Minibinder design against a DUF4251 domain-containing protein

The target is a DUF4251 domain-containing protein from Ferruginibacter.

Target sequence: MKAIKNLCPFLLFFSLIAFNLQVANAQKTKTAKTEIIKNLIDSQRYVFHAQYVMPANGSQRFLTSDYLVTVLKDSVISDLPFFGRAYSAPMNPTDGGIKFTSTNFWYKLENKKKGGWDIIIKPKDAPDVQQFALSVFENGNASLQVISINRQPISFNGYVEGIKKNKAD

Starting binder: SVFKELYKEMLKKGLNATSFLQAAQELLKKTKDPKKKEKIEEVANGFIQKVKEKGGHNYENIDDPEEMKELFRELEKLLQ

Folding the sequences together gives this model.
């Protein structure tokens, strides 16, 4: 075999090895991200970060500020905006959003058959909020529906991430 | 342009919808010019609308790089 003929099989062989390594690395990265999100959900220690809102009546809207829901085993901390109609005047003087800290709530986690998680949170000690319904995908993307007593339902799209350790300064 | 700036910032995070909107929120925090802020919001809302047109919840599940590249090519044409 001439040197050129011998090099062709080696180049094809190395190309096949390199392609297989790229596919394996991509699959490992996707699986690793899913396990990170699964661990956050299973530990009940995560943050939903809202990126845009879907009011009951109106167009989707990009959110220009940090709006979060922090979910811990012993508390749920909500800092979300509200856009839409209120059926009655809010009792709190800071009302204009979906803002509360609950330390007494019902929590249900279900694994979805096609992957991902459905989470229901029913605060017992929060004004106006009946239910958070959070759908989390395996890549961490998430949708949150808020059902209220005195306001129209509202939804948010965003993502779930771990609680960042602030360098409090 | 604002779109190209956001696309470059997104690529530092990953080629996906969530990273694009993260880049938009971060750039908004750094931007003081009201006209630039308005443009960032316009680009972000245009992106959200384009994702909705491609099938509603697909934005939450789009993680195929080739589909994302095509989406951004279409969006760049519309926003120019």
């Amino acid at each position: 075999m001439k040197a050129i003929k011998n090099l062709c099989p080696f180049l094809l062989f190395f190309s096949l090895i390199a392609f297989n390594l790229q596919v394996a690395n991509a699959q490992k990265t996707k699986t690793a991200k899913t396990e990170i999100i699964k661990n956050l959900i299973d530990s009940q220690r995560y943050v939903f970060h809202a990126q845009y809102v879907m009011p009951a009546n109106g167009s989707q809207r990009f959110l220009t500020s940090d709006y979060l829901v922090t979910v811990l085993k012993d508390s749920v901390i909500s800092d979300l905006p509200f856009f839409g109609r209120a059926y009655s005047a809010p009792m709190n003087p800071t009302d204009g959003g979906i803002k509360f800290t609950s330390t007494n709530f019902w929590y249900k986690l279900e694994n979805k058959k096609k992957g991902g998680w459905d989470i229901i949170i029913k605060p017992k000690d929060a004004p106006d909020v009946q239910q958070f319904a959070l759908s989390v995908f395996e890549n961490g993307n998430a949708s949150l529906q808020v059902i209220s007593i005195n306001r129209q339902p509202i939804s948010f799209n965003g993502y779930v991430e771990g609680i960042k350790k602030n360098k409090a300064d | 342009s604002v779109f190209k700036e956001l696309y470059k910032e997104m690529l530092k995070k990953g080629l996906n919808a969530t990273s694009f909107l993260q880049a938009a929120q971060e750039l908004l925090k750094k931007t003081k010019d009201p006209k630039k802020k308005e443009k960032i919001e316009e680009v972000a809302n245009g992106f959200i609308q384009k994702v909705k047109e491609k099938g509603g919840h697909n934005y939450e599940n789009i993680d195929d790089p080739e589909e994302m590249k095509e989406l951004f090519r279409e969006l760049e044409k519309l926003l120019q």

All structures and binding effects described here are computed predictions, not experimental measurements.

1. The binder loop edits H57S and E60Q together are predicted to be neutral, so the starting design remains the current lead. Position 57 makes no lasting contact in either form. Position 60 leaves target F137, stays against N141, reaches N157 and forms hydrogen bonds with N141, A142 and G158. Binder Q22 meanwhile loses its hydrogen bond to target Y159, so gains and losses may cancel.

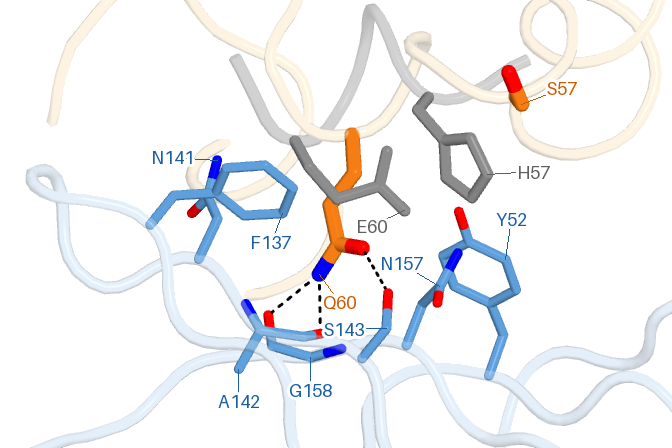
E60Q and H57S, with old side chains in gray, new ones in orange and target residues, including F137, N141 and N157, in blue. In every panel, a dashed line is a polar contact in that particular model; the discussion ignores those that don't recur across predictions.

2. L21F, in helix 2, ranks worse and is dropped. Leucine and phenylalanine both rest against target Q51, Y52 and F62, and binder I48 gains a contact with target R61. The contacts do not explain the decline, though the larger, rigid ring may fit less well.

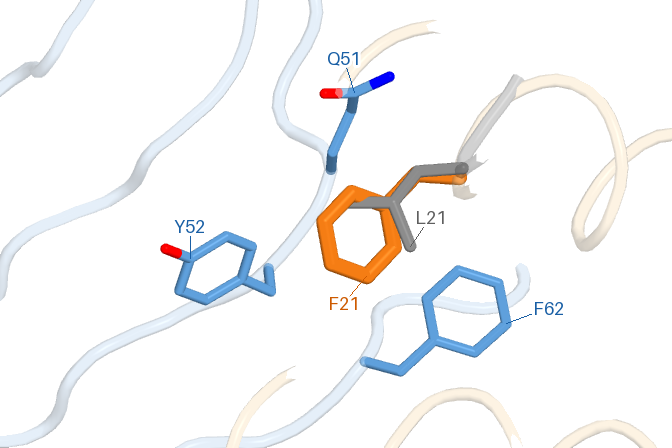
L21F beside target Q51, Y52 and F62.

3. K29R in helix 2 and A44M in helix 3 are predicted to weaken binding greatly. In the current lead, K29 forms a salt bridge with target D66 and A44 lies against target F62; the variant cannot be placed reliably. Since arginine keeps the charge, crowding by methionine is a plausible cause, but the two edits are not separated.

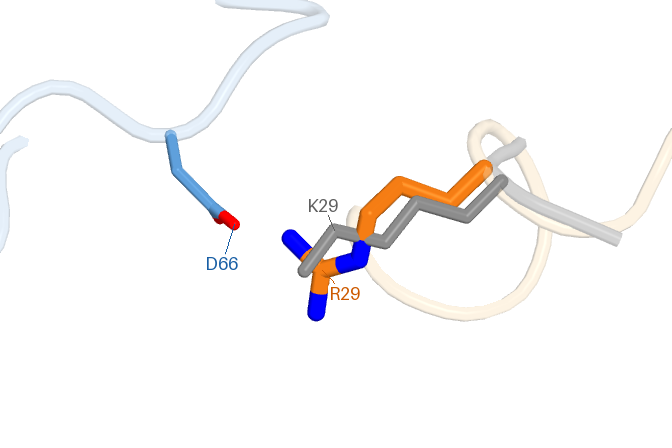
K29R near target D66, with the variant laid onto the earlier pose.

4. L21R ranks far worse. Arginine keeps contact with target Q51 and F62, reaches N157 and hydrogen-bonds to Q51 and the G158 backbone, but gives up leucine's packing against Y52. Binder Q22 also loses hold of target Y159. The new polar contacts apparently cannot pay for putting a charge where a nonpolar side chain met two aromatic rings.

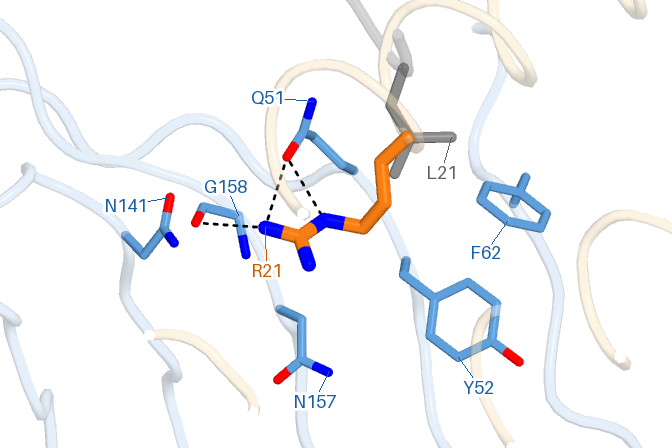
L21R among target Q51, Y52, F62, N157 and G158.

5. K29H leaves the ranking about the same and is not kept. The salt bridge to target D66 gives way to glancing contact with T64, S65 and D66, which suggests that this charge pair contributes little here.

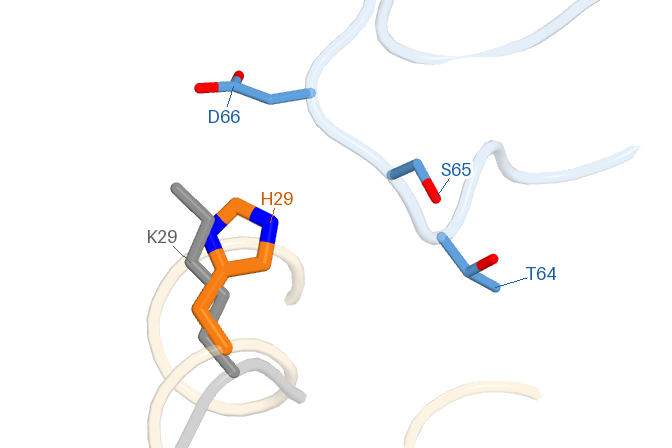
K29H near target T64, S65 and D66.

6. The loop edits E60A and I62F are predicted to be beneficial, and both enter the current lead. Glutamate lay against target F137 and N141, whereas alanine only grazes them and their neighbours. Binder position 62 has no stable target contact before or after. In the new lead, binder N61 meets target F137 and hydrogen-bonds to N139 and N141. The loop may settle better, but neither edit can be credited alone.

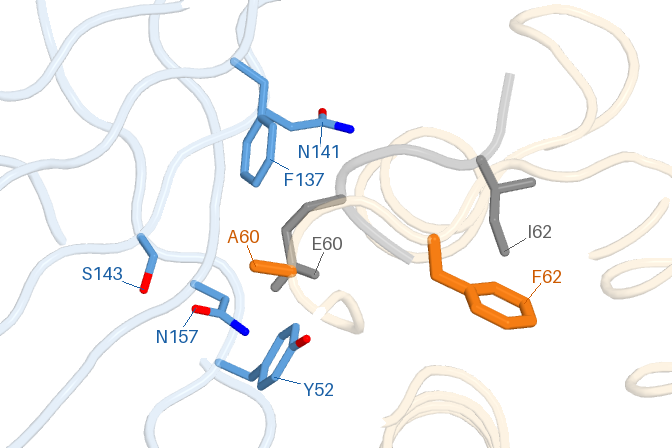
E60A and I62F with target Y52, F137, N141, S143 and N157.

7. Pairing A24Q in helix 2 with N61D in the loop is predicted to be strongly deleterious, and no dependable binding mode emerges. Glutamine may crowd target F62, which the alanine touches. Aspartate adds a charge beside target F137 and removes the amide donor from a residue that bonds to N139 and N141. Either edit could be responsible.

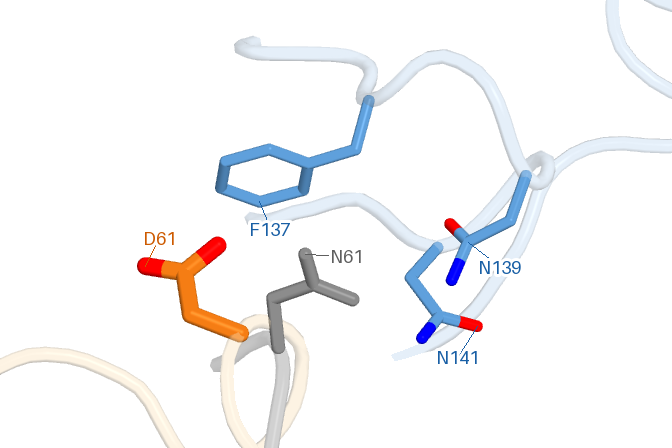
N61D with target F137, N139 and N141.

8. A24K alone also ranks far worse, again leaving the binder's placement uncertain. Both longer replacements for A24 accompany the same failure, so the space against target F62 probably suits only a small side chain. The effect of N61D remains unresolved.

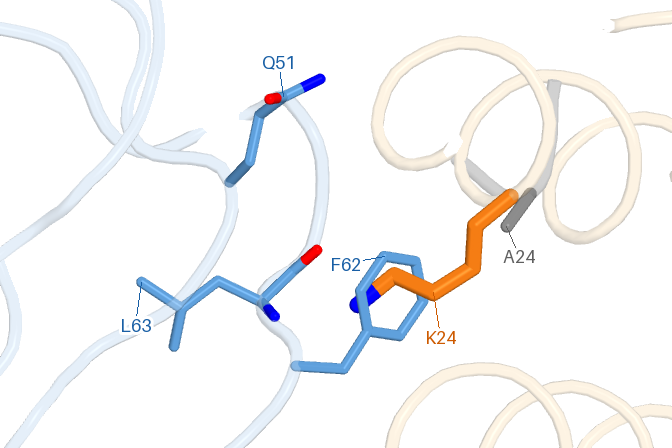
A24K near target Q51, F62 and L63, with the variant laid onto the earlier pose.

9. N45S, in helix 3, is predicted to weaken binding sharply. Asparagine hydrogen-bonds to the backbone of target F62, while the shorter serine scarcely reaches that residue. Binder N61 also loses contact with target F137. The backbone bond likely anchors helix 3 to the target loop.

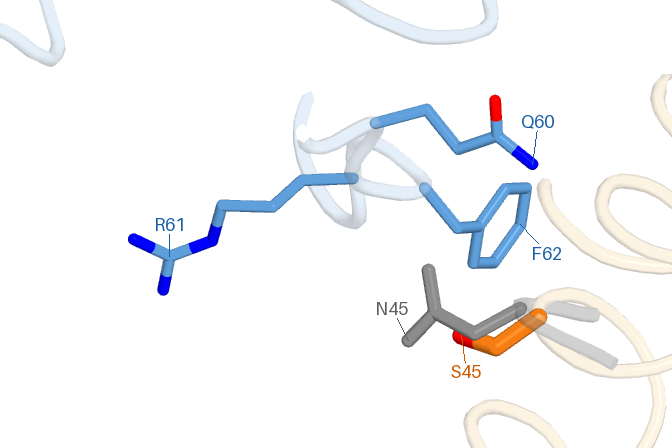
N45S beside target Q60, R61 and F62.

10. Q25R, in helix 2, ranks better and joins E60A and I62F in the current lead. Glutamine hydrogen-bonded to the backbone of target A50, L63 and T64 and lay against Q51, F62, T64 and S65. Arginine keeps the T64 bond and the packing with T64 and S65, and adds a salt bridge to D66. A long, positive side chain seems to suit this acidic spot well enough to outweigh the lost contacts.

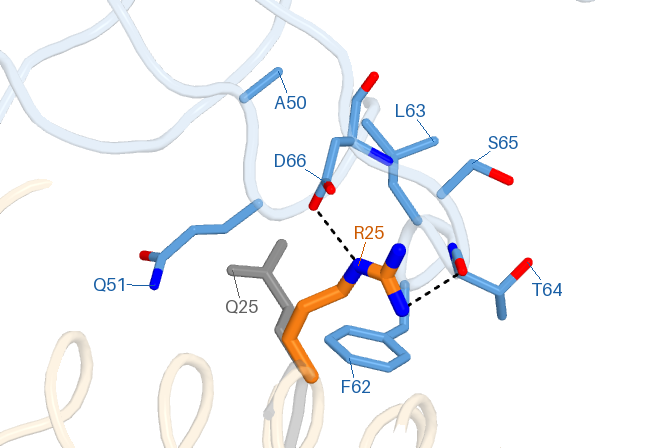
Q25R with target A50, Q51 and the loop from F62 to D66.

11. On the new lead, L21F is again predicted to be deleterious. Position 21 still meets target Q51, Y52 and F62. Binder R25 moves its backbone bonding from target T64 to A50 and L63, while binder N61 and D63 lose hydrogen bonds to target N141 and N139, respectively. A decline in both backgrounds points to a preference for leucine's shape.

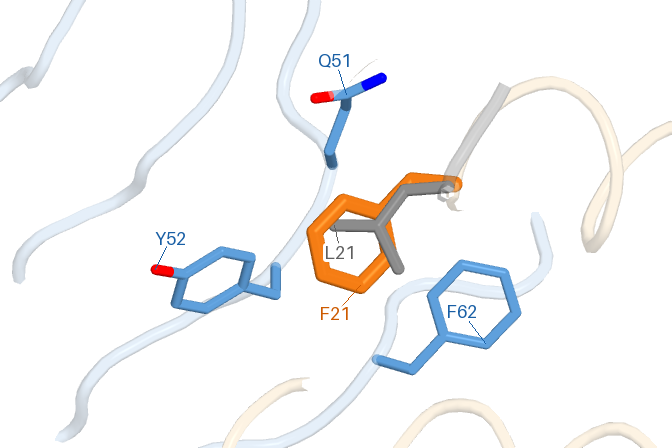
L21F against target Q51, Y52 and F62.

12. Combining L21F with Q22R, its neighbour in helix 2, ranks worse than the current lead. The ring keeps leucine's partners, and arginine lies against target Y159 as glutamine did. Binder R25 loses its hold on target T64, and binder N61 parts from target F137. Q22R thus fails to rescue L21F.

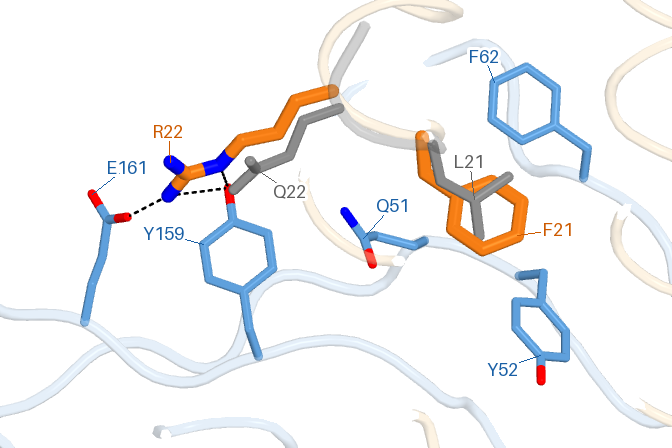
L21F and Q22R with target Q51, Y52, F62, Y159 and E161.

13. The loop edits Y59P and A60Q are predicted to weaken binding. Tyrosine lay against target Y52, but proline sits by F137 and N141, and binder position 60 goes from faint contact to none that persists. Binder N61 loses its contacts with target F137, N139 and N141. The loop appears to be repositioned, though either edit could be the cause.

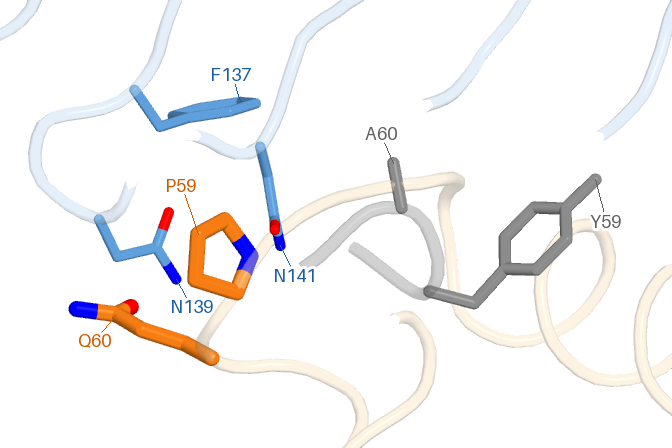
Y59P and A60Q near target F137, N139 and N141, with the old binder laid onto the new pose.

14. Q22R by itself ranks worse. Arginine retains contact with target Y159 and gains a salt bridge to E161, but also approaches the positive K164. The binder shifts, and its N61 again loses target F137, N139 and N141. Repulsion or the disturbed loop may cost more than the salt bridge supplies.

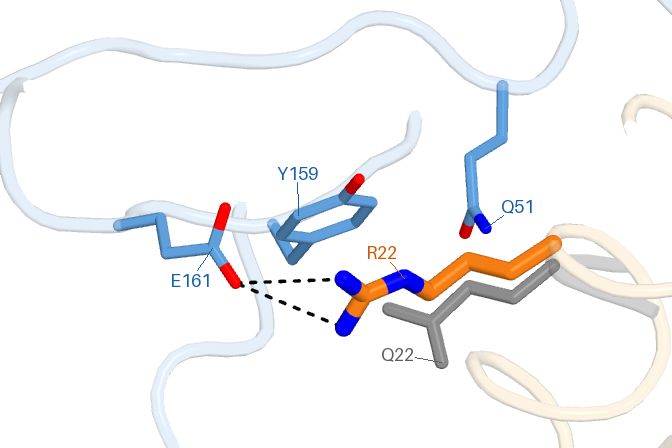
Q22R with target Q51, Y159 and E161.

15. H57S alone is predicted to be neutral and is not carried forward. Neither side chain engages the target consistently, in keeping with trial 1.

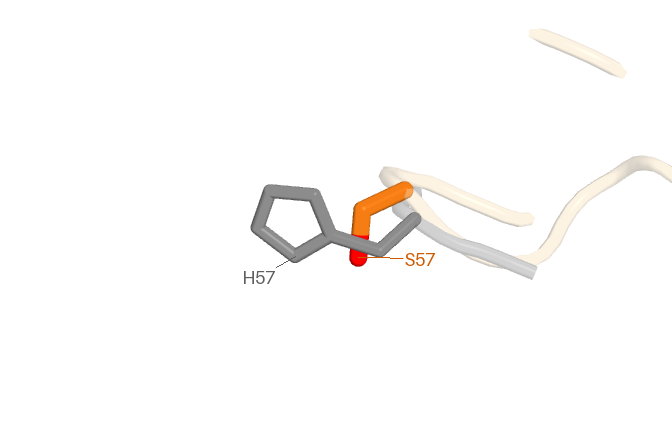
H57S, with no target residue close enough to be drawn.

The best design carries Q25R, E60A and I62F. It ranks far better than the start, and its interface is predicted with confidence.

Final binder: SVFKELYKEMLKKGLNATSFLQAARELLKKTKDPKKKEKIEEVANGFIQKVKEKGGHNYANFDDPEEMKELFRELEKLLQ

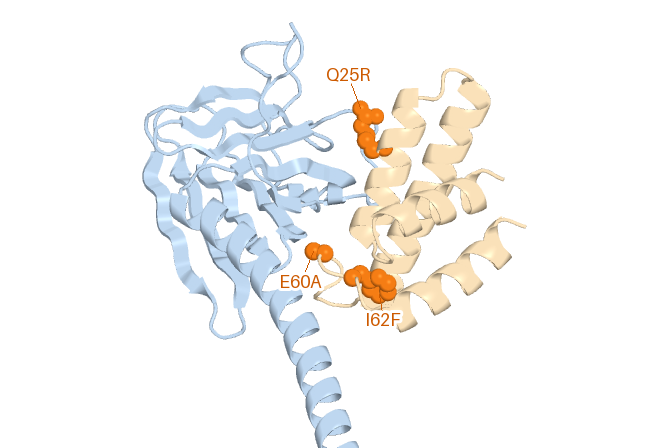
The final complex, with the target in pale blue, the binder in pale orange and the side chains changed by Q25R, E60A and I62F as orange spheres.

The predictions favor a close, nonpolar fit around target F62 and Y52: leucine at binder position 21 and alanine at 24, supported by A44 and I48, neither of which is tested alone. Along the target loop, they favor asparagine at binder position 45 to reach the F62 backbone and arginine at 25 to pair with D66. In the binder loop, they favor Y59 against target Y52 and the combination of E60A and I62F, with N61 meeting target F137, N139 and N141. Binder T18, Q49 and K52 add hydrogen bonds whose importance is untested, while position 29 tolerates histidine and 57 tolerates serine.

The predictions disfavor phenylalanine or arginine at binder position 21, long side chains at 24, serine at 45 and arginine at 22. A44M, N61D and Y59P are suspect only as members of paired edits. Added hydrogen bonds or salt bridges do not by themselves improve predicted binding, and several lower-ranking variants share a loosening of binder N61 from the target.